The target is a DUF1902 domain-containing protein from Actinomycetes.

Target sequence: MSSPRPRGAPSTLIVEVDYIEPGRWIVAIDAPGGSFSTETNAASKVEAAARAAIAEVLRVVDVELVFVGFDGRPWSPSATD

Starting antibody Fv, numbered sequentially along VH and along VL: VH: QVQLVQSGAEVKKPGSSVKVSCKASGGSISLRIVSWVRQAPGQGLEWMGWIVPLIDSTNYAQKFQGRVIITADESSNTAYMELNSLKSEDTAVYYCAKEVRIRSDDPRKGYDDVLEIWGQGTMVTVSS VL: DIVLTQTPLSLPVSLGDQASISCRSSQSLLLSNGYTPLHWYLQKPGQSPKLLIYKVSNRASGVPDRFSGSGSGTDFTLKISRVEAEDLGVYFCSQVSYNLPGTFGAGTKLELK

This is the structural model for those sequences.
């Protein structure tokens, strides 16, 4: 009968980024309780899309993000279109 | 296909510790949550905690806080659960489980297909 | 912790029957975007649990369409339209939320009369 764990998000979330075709990027947020995803049309918009989805679904704004490609390697928008 | 293979059954005395391994093949352990769940004989499932190996982030159920240590070794693609100060009521089958996202053949679905992979379970018996 | 209460705990059936299993959450599982992380598992004798239904109503890959999930908020139901022998076992509902530990219901044993 201990107190519930303090409410709050983990301080860091992993975001998986997948290029599907020109103009279509899938942005998947790995969160406890299941992942969710969104889309964007440019690599430069991936972080903004991720943060918008996190705010909508998890209602948090001060979280660190680690971006990886679907292969698990570090990802950044400067490496692609 | 991702598979999880756990270490073999163990018989332990009260007060000792056990460390169960969960080795992934067919995919990396590093992404997404690896959960540990136990099941006492004839009873239901009990969540113990999880780890996100890439960022070494852990969360433990309050019942196990202070007794459980969940770790991962990315180089061996293996997660571990260590339970200390064992009691007879810790006798259970211990499972690891991992969420795996699969890419849909339908572009409109994206990543909404979900697969969850469970290890085969590790029986830990604690008896005096 | 969120408590999931399953009823019944034991459900005797004949093959071909419809079966219905309830899971009630101590607090709402609904997120603002309609996401509800309520899942159903089947554990057959001697096996690991297997995901059947995720996010209330989505069948996992390979799950026959005689399984359906429904509900919202705090009240959820798993239905089997025609029970087959391979459906026997223990059914668990589960939840994991972003900022709370995961929990399981106590299970419902589906067994022959």
């Amino acid at each position: 009968m201990s107190s519930p764990r303090p409410r709050g998000a983990p301080s860091t979330l992993i975001v998986e980024v997948d290029y599907i075709e020109p103009g279509r990027w899938i942005v998947a947020i790995d969160a406890p309780g299941g992942s969710f995803s969104t889309e964007t049309n440019a690599a430069s918009k991936v972080e903004a899309a991720a943060r918008a989805a996190i705010a909508e679904v998890l209602r948090v704004v001060d979280v660190e993000l680690v971006f990886v490609g679907f292969d698990g390697r570090p990802w950044s928008p400067s490496a692609t279109d | 296909q991702v598979q999880l293979v756990q270490s073999g059954a163990e018989v332990k005395k009260p007060g000792s510790s056990v460390k169960v391994s969960c080795k992934a093949s067919g995919g990396s352990i590093s992404l997404r949550i690896v959960s540990w769940v136990r099941q006492a004989p004839g009873q239901g499932l009990e969540w113990m905690g999880w780890i996100v190996p890439l960022i070494d982030s852990t969360n433990y159920a309050q019942k196990f806080q202070g007794r459980v240590i969940i770790t991962a070794d990315e180089s061996s693609n293996t997660a571990y659960m260590e339970l200390n100060s064992l009691k007879s009521e810790d006798t259970a089958v211990y499972y690891c489980a991992k969420e795996v996202r699969i890419r849909s053949d339908d572009p409109r679905k994206g990543y909404d297909d979900v697969l969850e992979i469970w290890g085969q379970g590790t029986m830990v018996t604690v008896s005096s | 912790d969120i408590v999931l209460t399953q009823t019944p705990l034991s459900l005797p059936v004949s093959l071909g029957d419809q079966a219905s299993i309830s899971c009630r959450s101590s607090q709402s599982l609904l997120l603002s975007n309609g996401y509800t992380p309520l899942h159903w598992y089947l554990q057959k004798p001697g096996q690991s649990p297997k995901l059947l239904i995720y996010k209330v109503s989505n069948r996992a890959s390979g799950v026959p369409d005689r399984f359906s999930g429904s509900g919202s908020g705090t009240d959820f139901t798993l239905k089997i339209s025609r029970v087959e022998a391979e459906d026997l076992g223990v059914y668990f509902c589960s939840q994991v939320s972003y900022n709370l530990p995961g929990t399981f219901g106590a299970g419902t044993k589906l067994e022959l009369k």

All structures and binding effects described here are computed, and none has been measured.

Problem: After swapping VH Asp112 to Asn in CDR-H3, is the binder predicted to hold the target more or less tightly?

Solution: Apparently neither, so the starting design stays. Asp112 makes no lasting contact, and Asn only grazes target Ile26 and Ser37. Backbone hydrogen bonds appear elsewhere, but removing this charge seems to matter little.

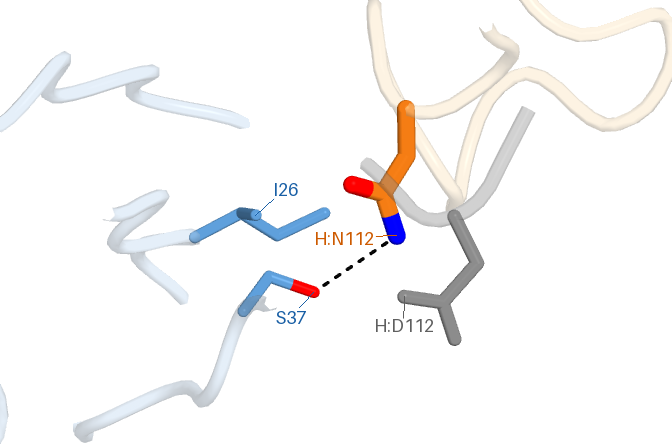
VH Asp112 (gray) to Asn (orange) near target Ile26 and Ser37 (blue), with the old binder laid onto the new pose. The close-ups each come from a single predicted structure, whose polar contacts are dashed; the description keeps to bonds found in a majority of the models.

Problem: If VH Arg101 to Trp, in CDR-H3, were the only difference from the starting design, would predicted binding remain the same?

Solution: No, it would decrease. Arg101 forms a salt bridge with target Asp30 and a hydrogen bond with Ser35. With Trp, the complex cannot be modelled reliably. A rigid, uncharged ring probably suits this polar spot poorly.

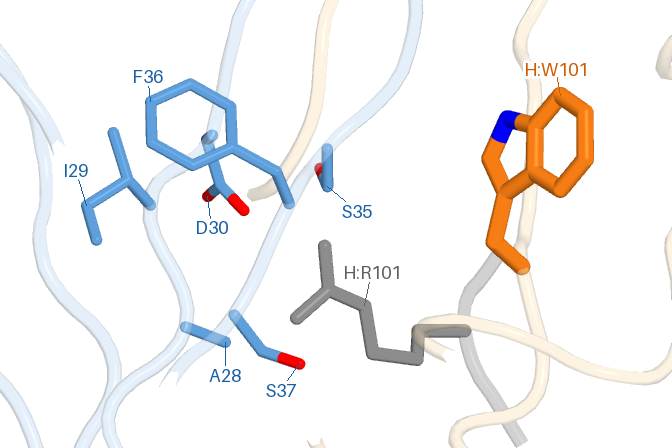
VH Arg101 to Trp, with target Asp30, Ser35 and their neighbors.

Problem: Should the combination of VL Val96 to Glu and VL Ser97 to Leu, in CDR-L3, be avoided?

Solution: Yes, predicted binding drops. Val96 rests against target Gly33, while Ser97 skims Pro32 and Gly33. The new design has no dependable pose. This target loop offers no positive charge to pair with Glu, but either swap could be responsible.

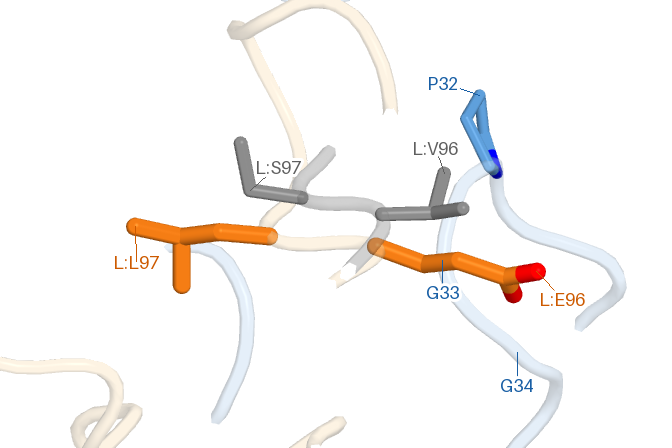
VL Val96 to Glu and Ser97 to Leu, laid onto the earlier pose beside target Pro32, Gly33 and Gly34.

Problem: Claim: the design with VL Asn99 to Ser, in CDR-L3, and the starting design are predicted to bind about equally. True or false?

Solution: True, and the swap is not kept. Asn brushes target Pro6, Arg7 and Gly8, and Ser still brushes the latter two. Meanwhile VH Arg101 trades its bonds to target Asp30 and Ser35 for contact with Phe70, suggesting that those bonds are replaceable.

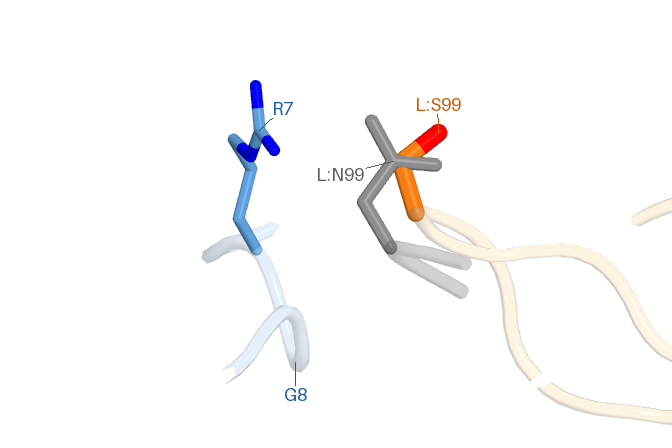
VL Asn99 to Ser beside target Arg7 and Gly8.

Problem: Would VH Ile55 to Tyr, in CDR-H2, be expected to mature affinity?

Solution: No, it erodes predicted affinity. Ile55 sits against target Thr12, Ile14 and Val66, a largely nonpolar strand surface. Tyr leaves the pose uncertain, perhaps because its long, flat ring cannot fit where a compact, branched side chain does.

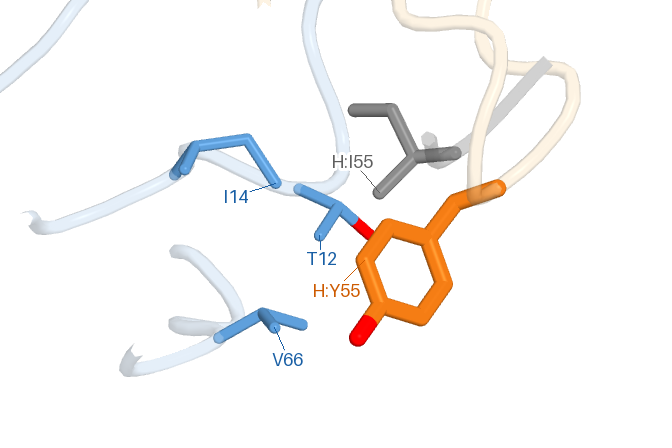
VH Ile55 to Tyr, with target Thr12, Ile14 and Val66.

Problem: After swapping VL Asn99 to Gln, is the binder predicted to hold the target more or less tightly?

Solution: Less tightly, it seems. Gln keeps the amide and adds one carbon, yet no trustworthy pose emerges. The faint contacts of Asn with target Pro6 through Gly8 do not explain this loss.

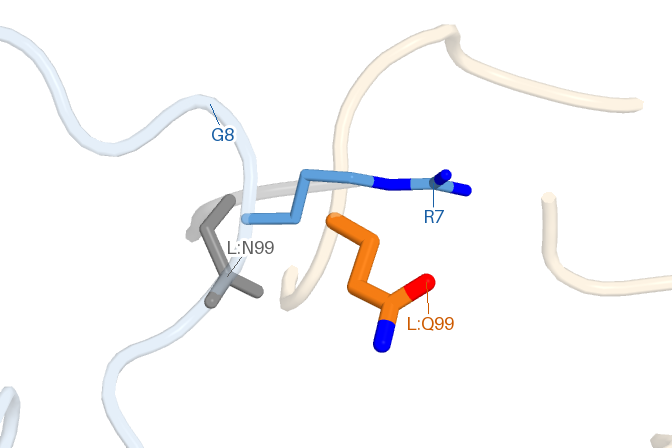
VL Asn99 to Gln near target Arg7 and Gly8.

Problem: If VL Ser97 to Asp were the only difference from the starting design, would predicted binding remain the same?

Solution: Yes, roughly, and Ser stays. It lies at the fringe of target Pro32 and Gly33, so it may have little to lose. The Asp design cannot be placed with confidence, however, which leaves its contacts unknown.

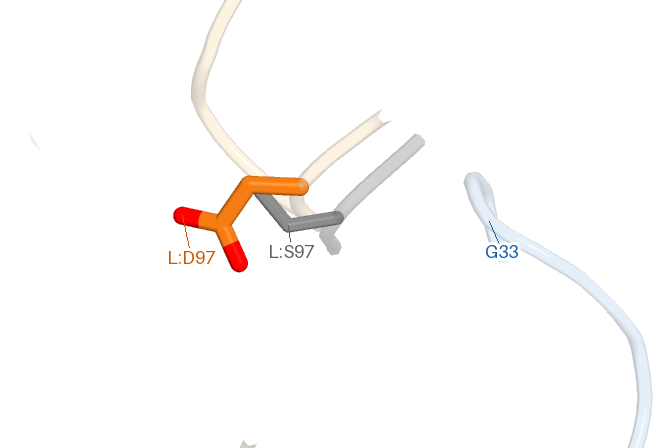
VL Ser97 to Asp, laid onto the earlier pose near target Gly33.

Problem: Should VL Ser32 to Gly, in CDR-L1, be avoided?

Solution: No, it boosts predicted binding, and this becomes the best design so far. Ser hydrogen-bonds to the backbone of target Glu56, whereas Gly bonds backbone to backbone with Val57. VL Asn33 leaves target Val57, while VL Tyr35 settles against Val57 and Gly34 and bonds to the Gly34 backbone. Glycine's flexibility may let the loop fit the target helix more closely.

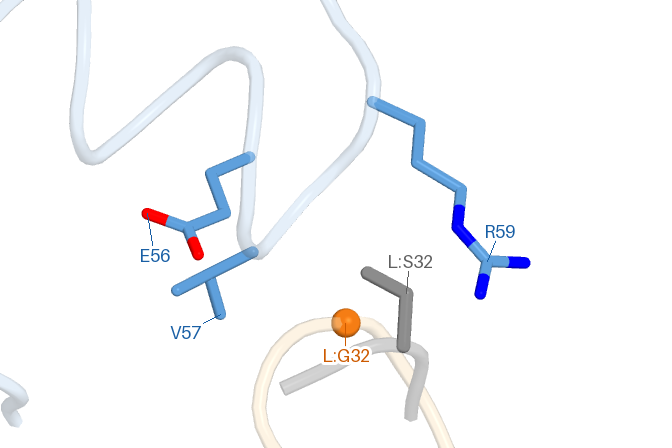
VL Ser32 to Gly beside target Glu56, Val57 and Arg59.

Problem: Claim: the design with VH Ile55 to Lys and the best design so far are predicted to bind about equally. True or false?

Solution: False; the Lys design is predicted to bind far worse, and its pose is unreliable. Burying a charge against target Thr12, Ile14 and Val66 is probably costly. Together with the Tyr result, this suggests a need for a compact hydrophobic residue.

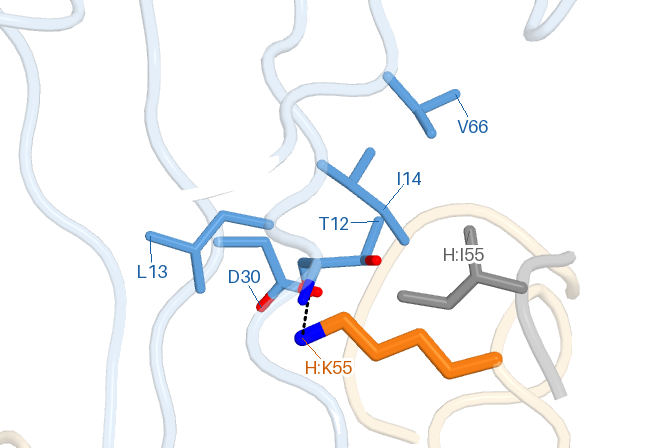
VH Ile55 to Lys, with target Thr12, Ile14 and Val66.

Problem: Would VH Tyr111 to Leu, in CDR-H3, be expected to mature affinity?

Solution: No, predicted affinity stays flat, and Tyr remains. In the best design so far it leans on target Ile26. Leu meets Asp18 and Phe70 instead, while VH Val52 loses target Ile14. Neither the ring nor its hydroxyl appears essential.

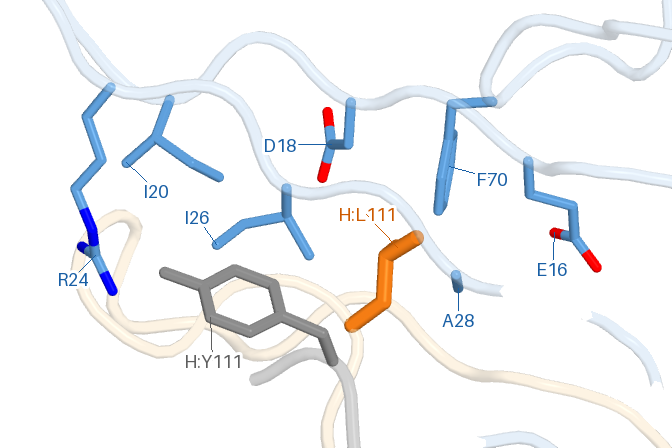
VH Tyr111 to Leu among target Asp18, Ile26, Ala28 and Phe70.

Problem: After swapping VH Asn59 to Gln in CDR-H2 and VL Pro37 to Thr in CDR-L1, is the binder predicted to hold the target more or less tightly?

Solution: More tightly, it seems, and both swaps are carried forward. Asn59 hardly reaches target Gly8, but the longer Gln hydrogen-bonds to its backbone. Thr37 lies against target Gly33, as Pro did. VL Tyr35 gains target Leu58, although VL Tyr98 loses Pro32. The extra reach of Gln may help, but neither swap is tested alone.

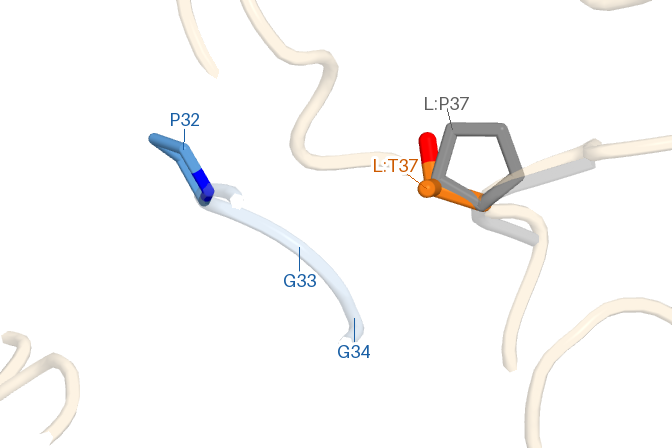
VL Pro37 to Thr beside target Pro32, Gly33 and Gly34.

Problem: If VH Glu99 to Pro in CDR-H3 and VL Leu31 to Phe in CDR-L1 were the only differences from the best design so far, would predicted binding remain the same?

Solution: No, it would fall sharply. Glu99 lightly touches target Gly34, and VL Leu31 lightly touches Val57 through Arg59. Neither replacement keeps a stable contact, and VH Leu31, on the other chain, loses target Ile14 and Val68. Either proline's rigidity or phenylalanine's bulk might shift the loops.

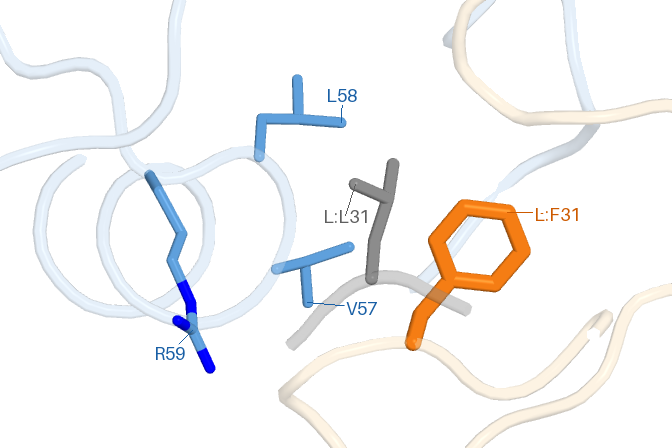
VL Leu31 to Phe near target Val57, Leu58 and Arg59.

Problem: Should VL Val96 to Leu be avoided?

Solution: No, predicted binding improves, making this the best design so far. Both side chains lie against target Pro32 and Gly33. The longer Leu may cover that nonpolar loop more fully, though it gains no new partner, and VH Pro107 loses its backbone hydrogen bond to target Arg24.

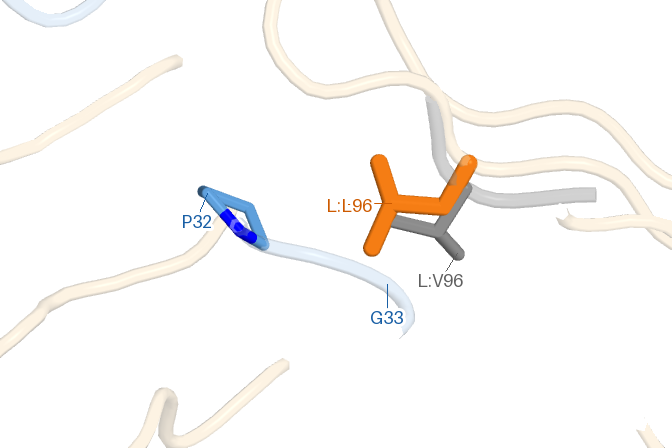
VL Val96 to Leu against target Pro32 and Gly33.

Problem: Claim: the design with VH Tyr111 to Phe and VL Tyr98 to Arg, in CDR-L3, is predicted to bind about as well as the best design so far. True or false?

Solution: False; it is predicted to bind worse. Phe111 spreads beyond target Ile26 to Glu16, Val17, Asp18, Ala28 and Phe70. But where Tyr98 nestles against target Pro10, Leu58 and Val60, Arg only skims them, and VL Tyr35 lets go of Gly34. A charge in that hydrophobic patch is a plausible cause, though the swaps are not separated.

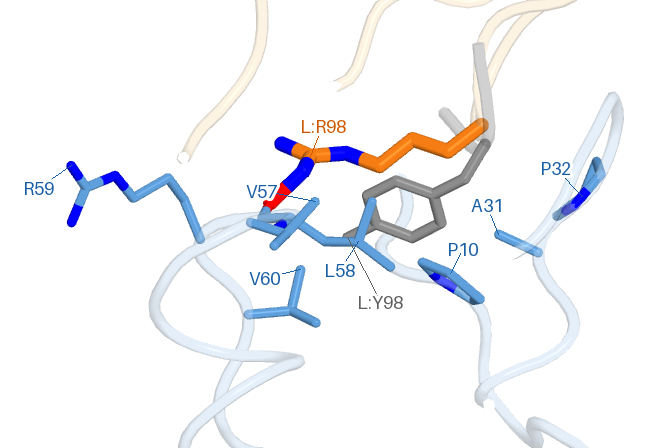
VL Tyr98 to Arg among target Pro10, Pro32, Leu58 and Val60.

Problem: Would VH Tyr111 to Ile together with VL Thr37 to His be expected to mature affinity?

Solution: No, the pair erodes predicted affinity. Ile111 contacts target Asp18 rather than Ile26, and His37 adds Gly34 to the Gly33 contact. VH Arg32 gains a salt bridge to target Glu16, but VH Ile33 loses Pro32 and VH Arg101 loses Asp30 and Ser35. The larger His may crowd the glycine-rich target loop, though Ile could equally be responsible.

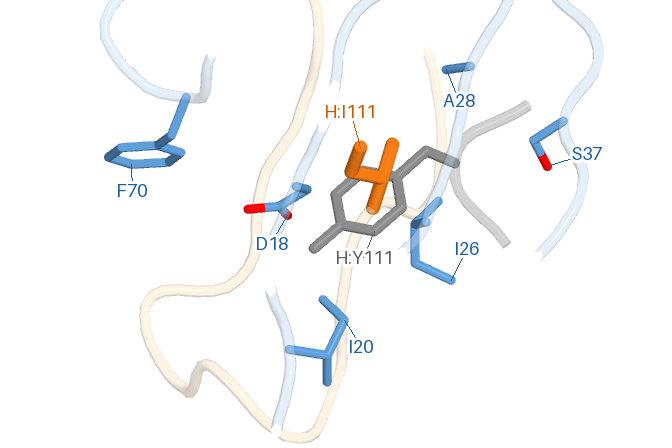
VH Tyr111 to Ile among target Asp18, Ile26 and Phe70.

Problem: After swapping VL Asn33 to Lys in CDR-L1, is the binder predicted to hold the target more or less tightly?

Solution: Apparently neither, so Asn stays. It already hydrogen-bonds to target Glu56. Lys forms a salt bridge there and touches Val57, while VH Arg101 loses its bridge to target Asp30 and VH Arg32 gains one to Glu16. The new charge pair may repay little more than the cost of shedding water.

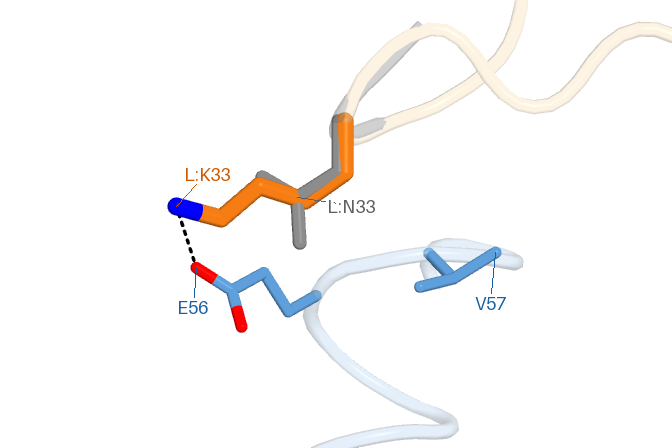
VL Asn33 to Lys beside target Glu56 and Val57.

Problem: If VL Asn99 to Lys were the only difference from the best design so far, would predicted binding remain the same?

Solution: No, it would increase, and Lys is kept. Contact moves from target Ala9 to Pro6. VH Arg108 gains target Ile26 and a hydrogen bond to the Ser37 backbone, and VH Arg32 takes over Ser35 from VH Arg101, which also loses Asp30. Lys makes no salt bridge, so the benefit may be indirect. Length alone is an unlikely explanation, since Gln fares worse in the starting design.

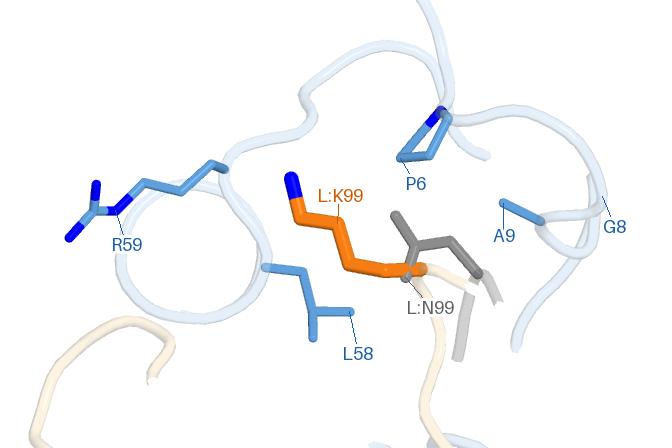
VL Asn99 to Lys near target Pro6, Gly8 and Ala9.

Problem: Should the combination of VL Gly32 to Ser and VL Leu96 to Asp be avoided?

Solution: Yes, predicted binding drops steeply, and no reliable pose remains. Ser reverses the favorable swap that brought a backbone bond to target Val57. Asp puts a charge where Leu covers target Pro32 and Gly33, echoing the earlier design with Glu there. Both swaps may contribute.

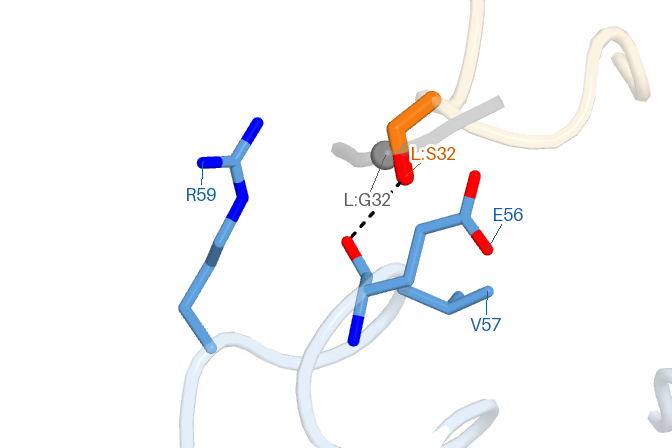
VL Gly32 to Ser beside target Glu56, Val57 and Arg59.

The best design overall carries VH Asn59 to Gln, with VL Ser32 to Gly, Pro37 to Thr, Val96 to Leu and Asn99 to Lys. It has a confidently modelled interface and is predicted to bind far better than the start.

Final sequence: VH: QVQLVQSGAEVKKPGSSVKVSCKASGGSISLRIVSWVRQAPGQGLEWMGWIVPLIDSTQYAQKFQGRVIITADESSNTAYMELNSLKSEDTAVYYCAKEVRIRSDDPRKGYDDVLEIWGQGTMVTVSS VL: DIVLTQTPLSLPVSLGDQASISCRSSQSLLLGNGYTTLHWYLQKPGQSPKLLIYKVSNRASGVPDRFSGSGSGTDFTLKISRVEAEDLGVYFCSQLSYKLPGTFGAGTKLELK

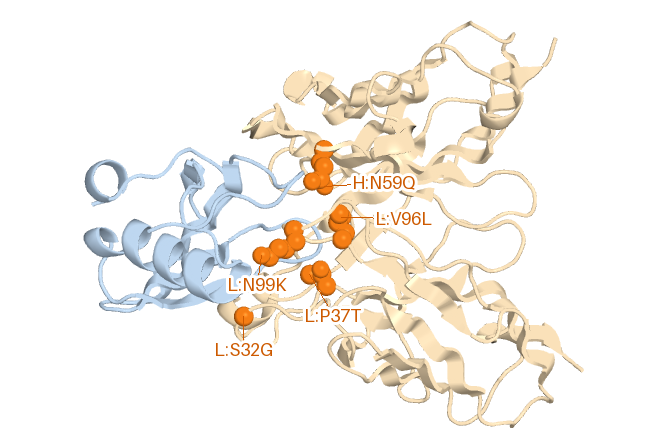
The final complex, with the target pale blue, the binder pale orange and the changed side chains as orange spheres.

The predictions favor nonpolar cover for this target's nonpolar surfaces. Compact VH Ile55, with VH Leu31, Val52 and Leu54, covers the strand surface around target Ile14. VL Leu96, VH Ile33 and VH Trp50 surround target Pro32. Aromatic VL Tyr98 lies across target Pro10, Leu58 and Val60, while VH 111 accepts Tyr or Leu.

They also favor hydrogen bonds to the target backbone, from flexible VL Gly32 to Val57, VL Tyr35 to Gly34 and VH Gln59 to Gly8. VH Arg101 and Arg108 supply positive charge for target Glu16 and Glu39, and Lys is preferred at VL 99, although an added salt bridge does not guarantee a gain.

The predictions argue against Tyr or Lys at VH 55, Trp at VH 101 and Gln at VL 99. On the weaker evidence of paired swaps, they also discourage acidic residues at VL 96, Arg at VL 98, and combining Pro at VH 99 with Phe at VL 31.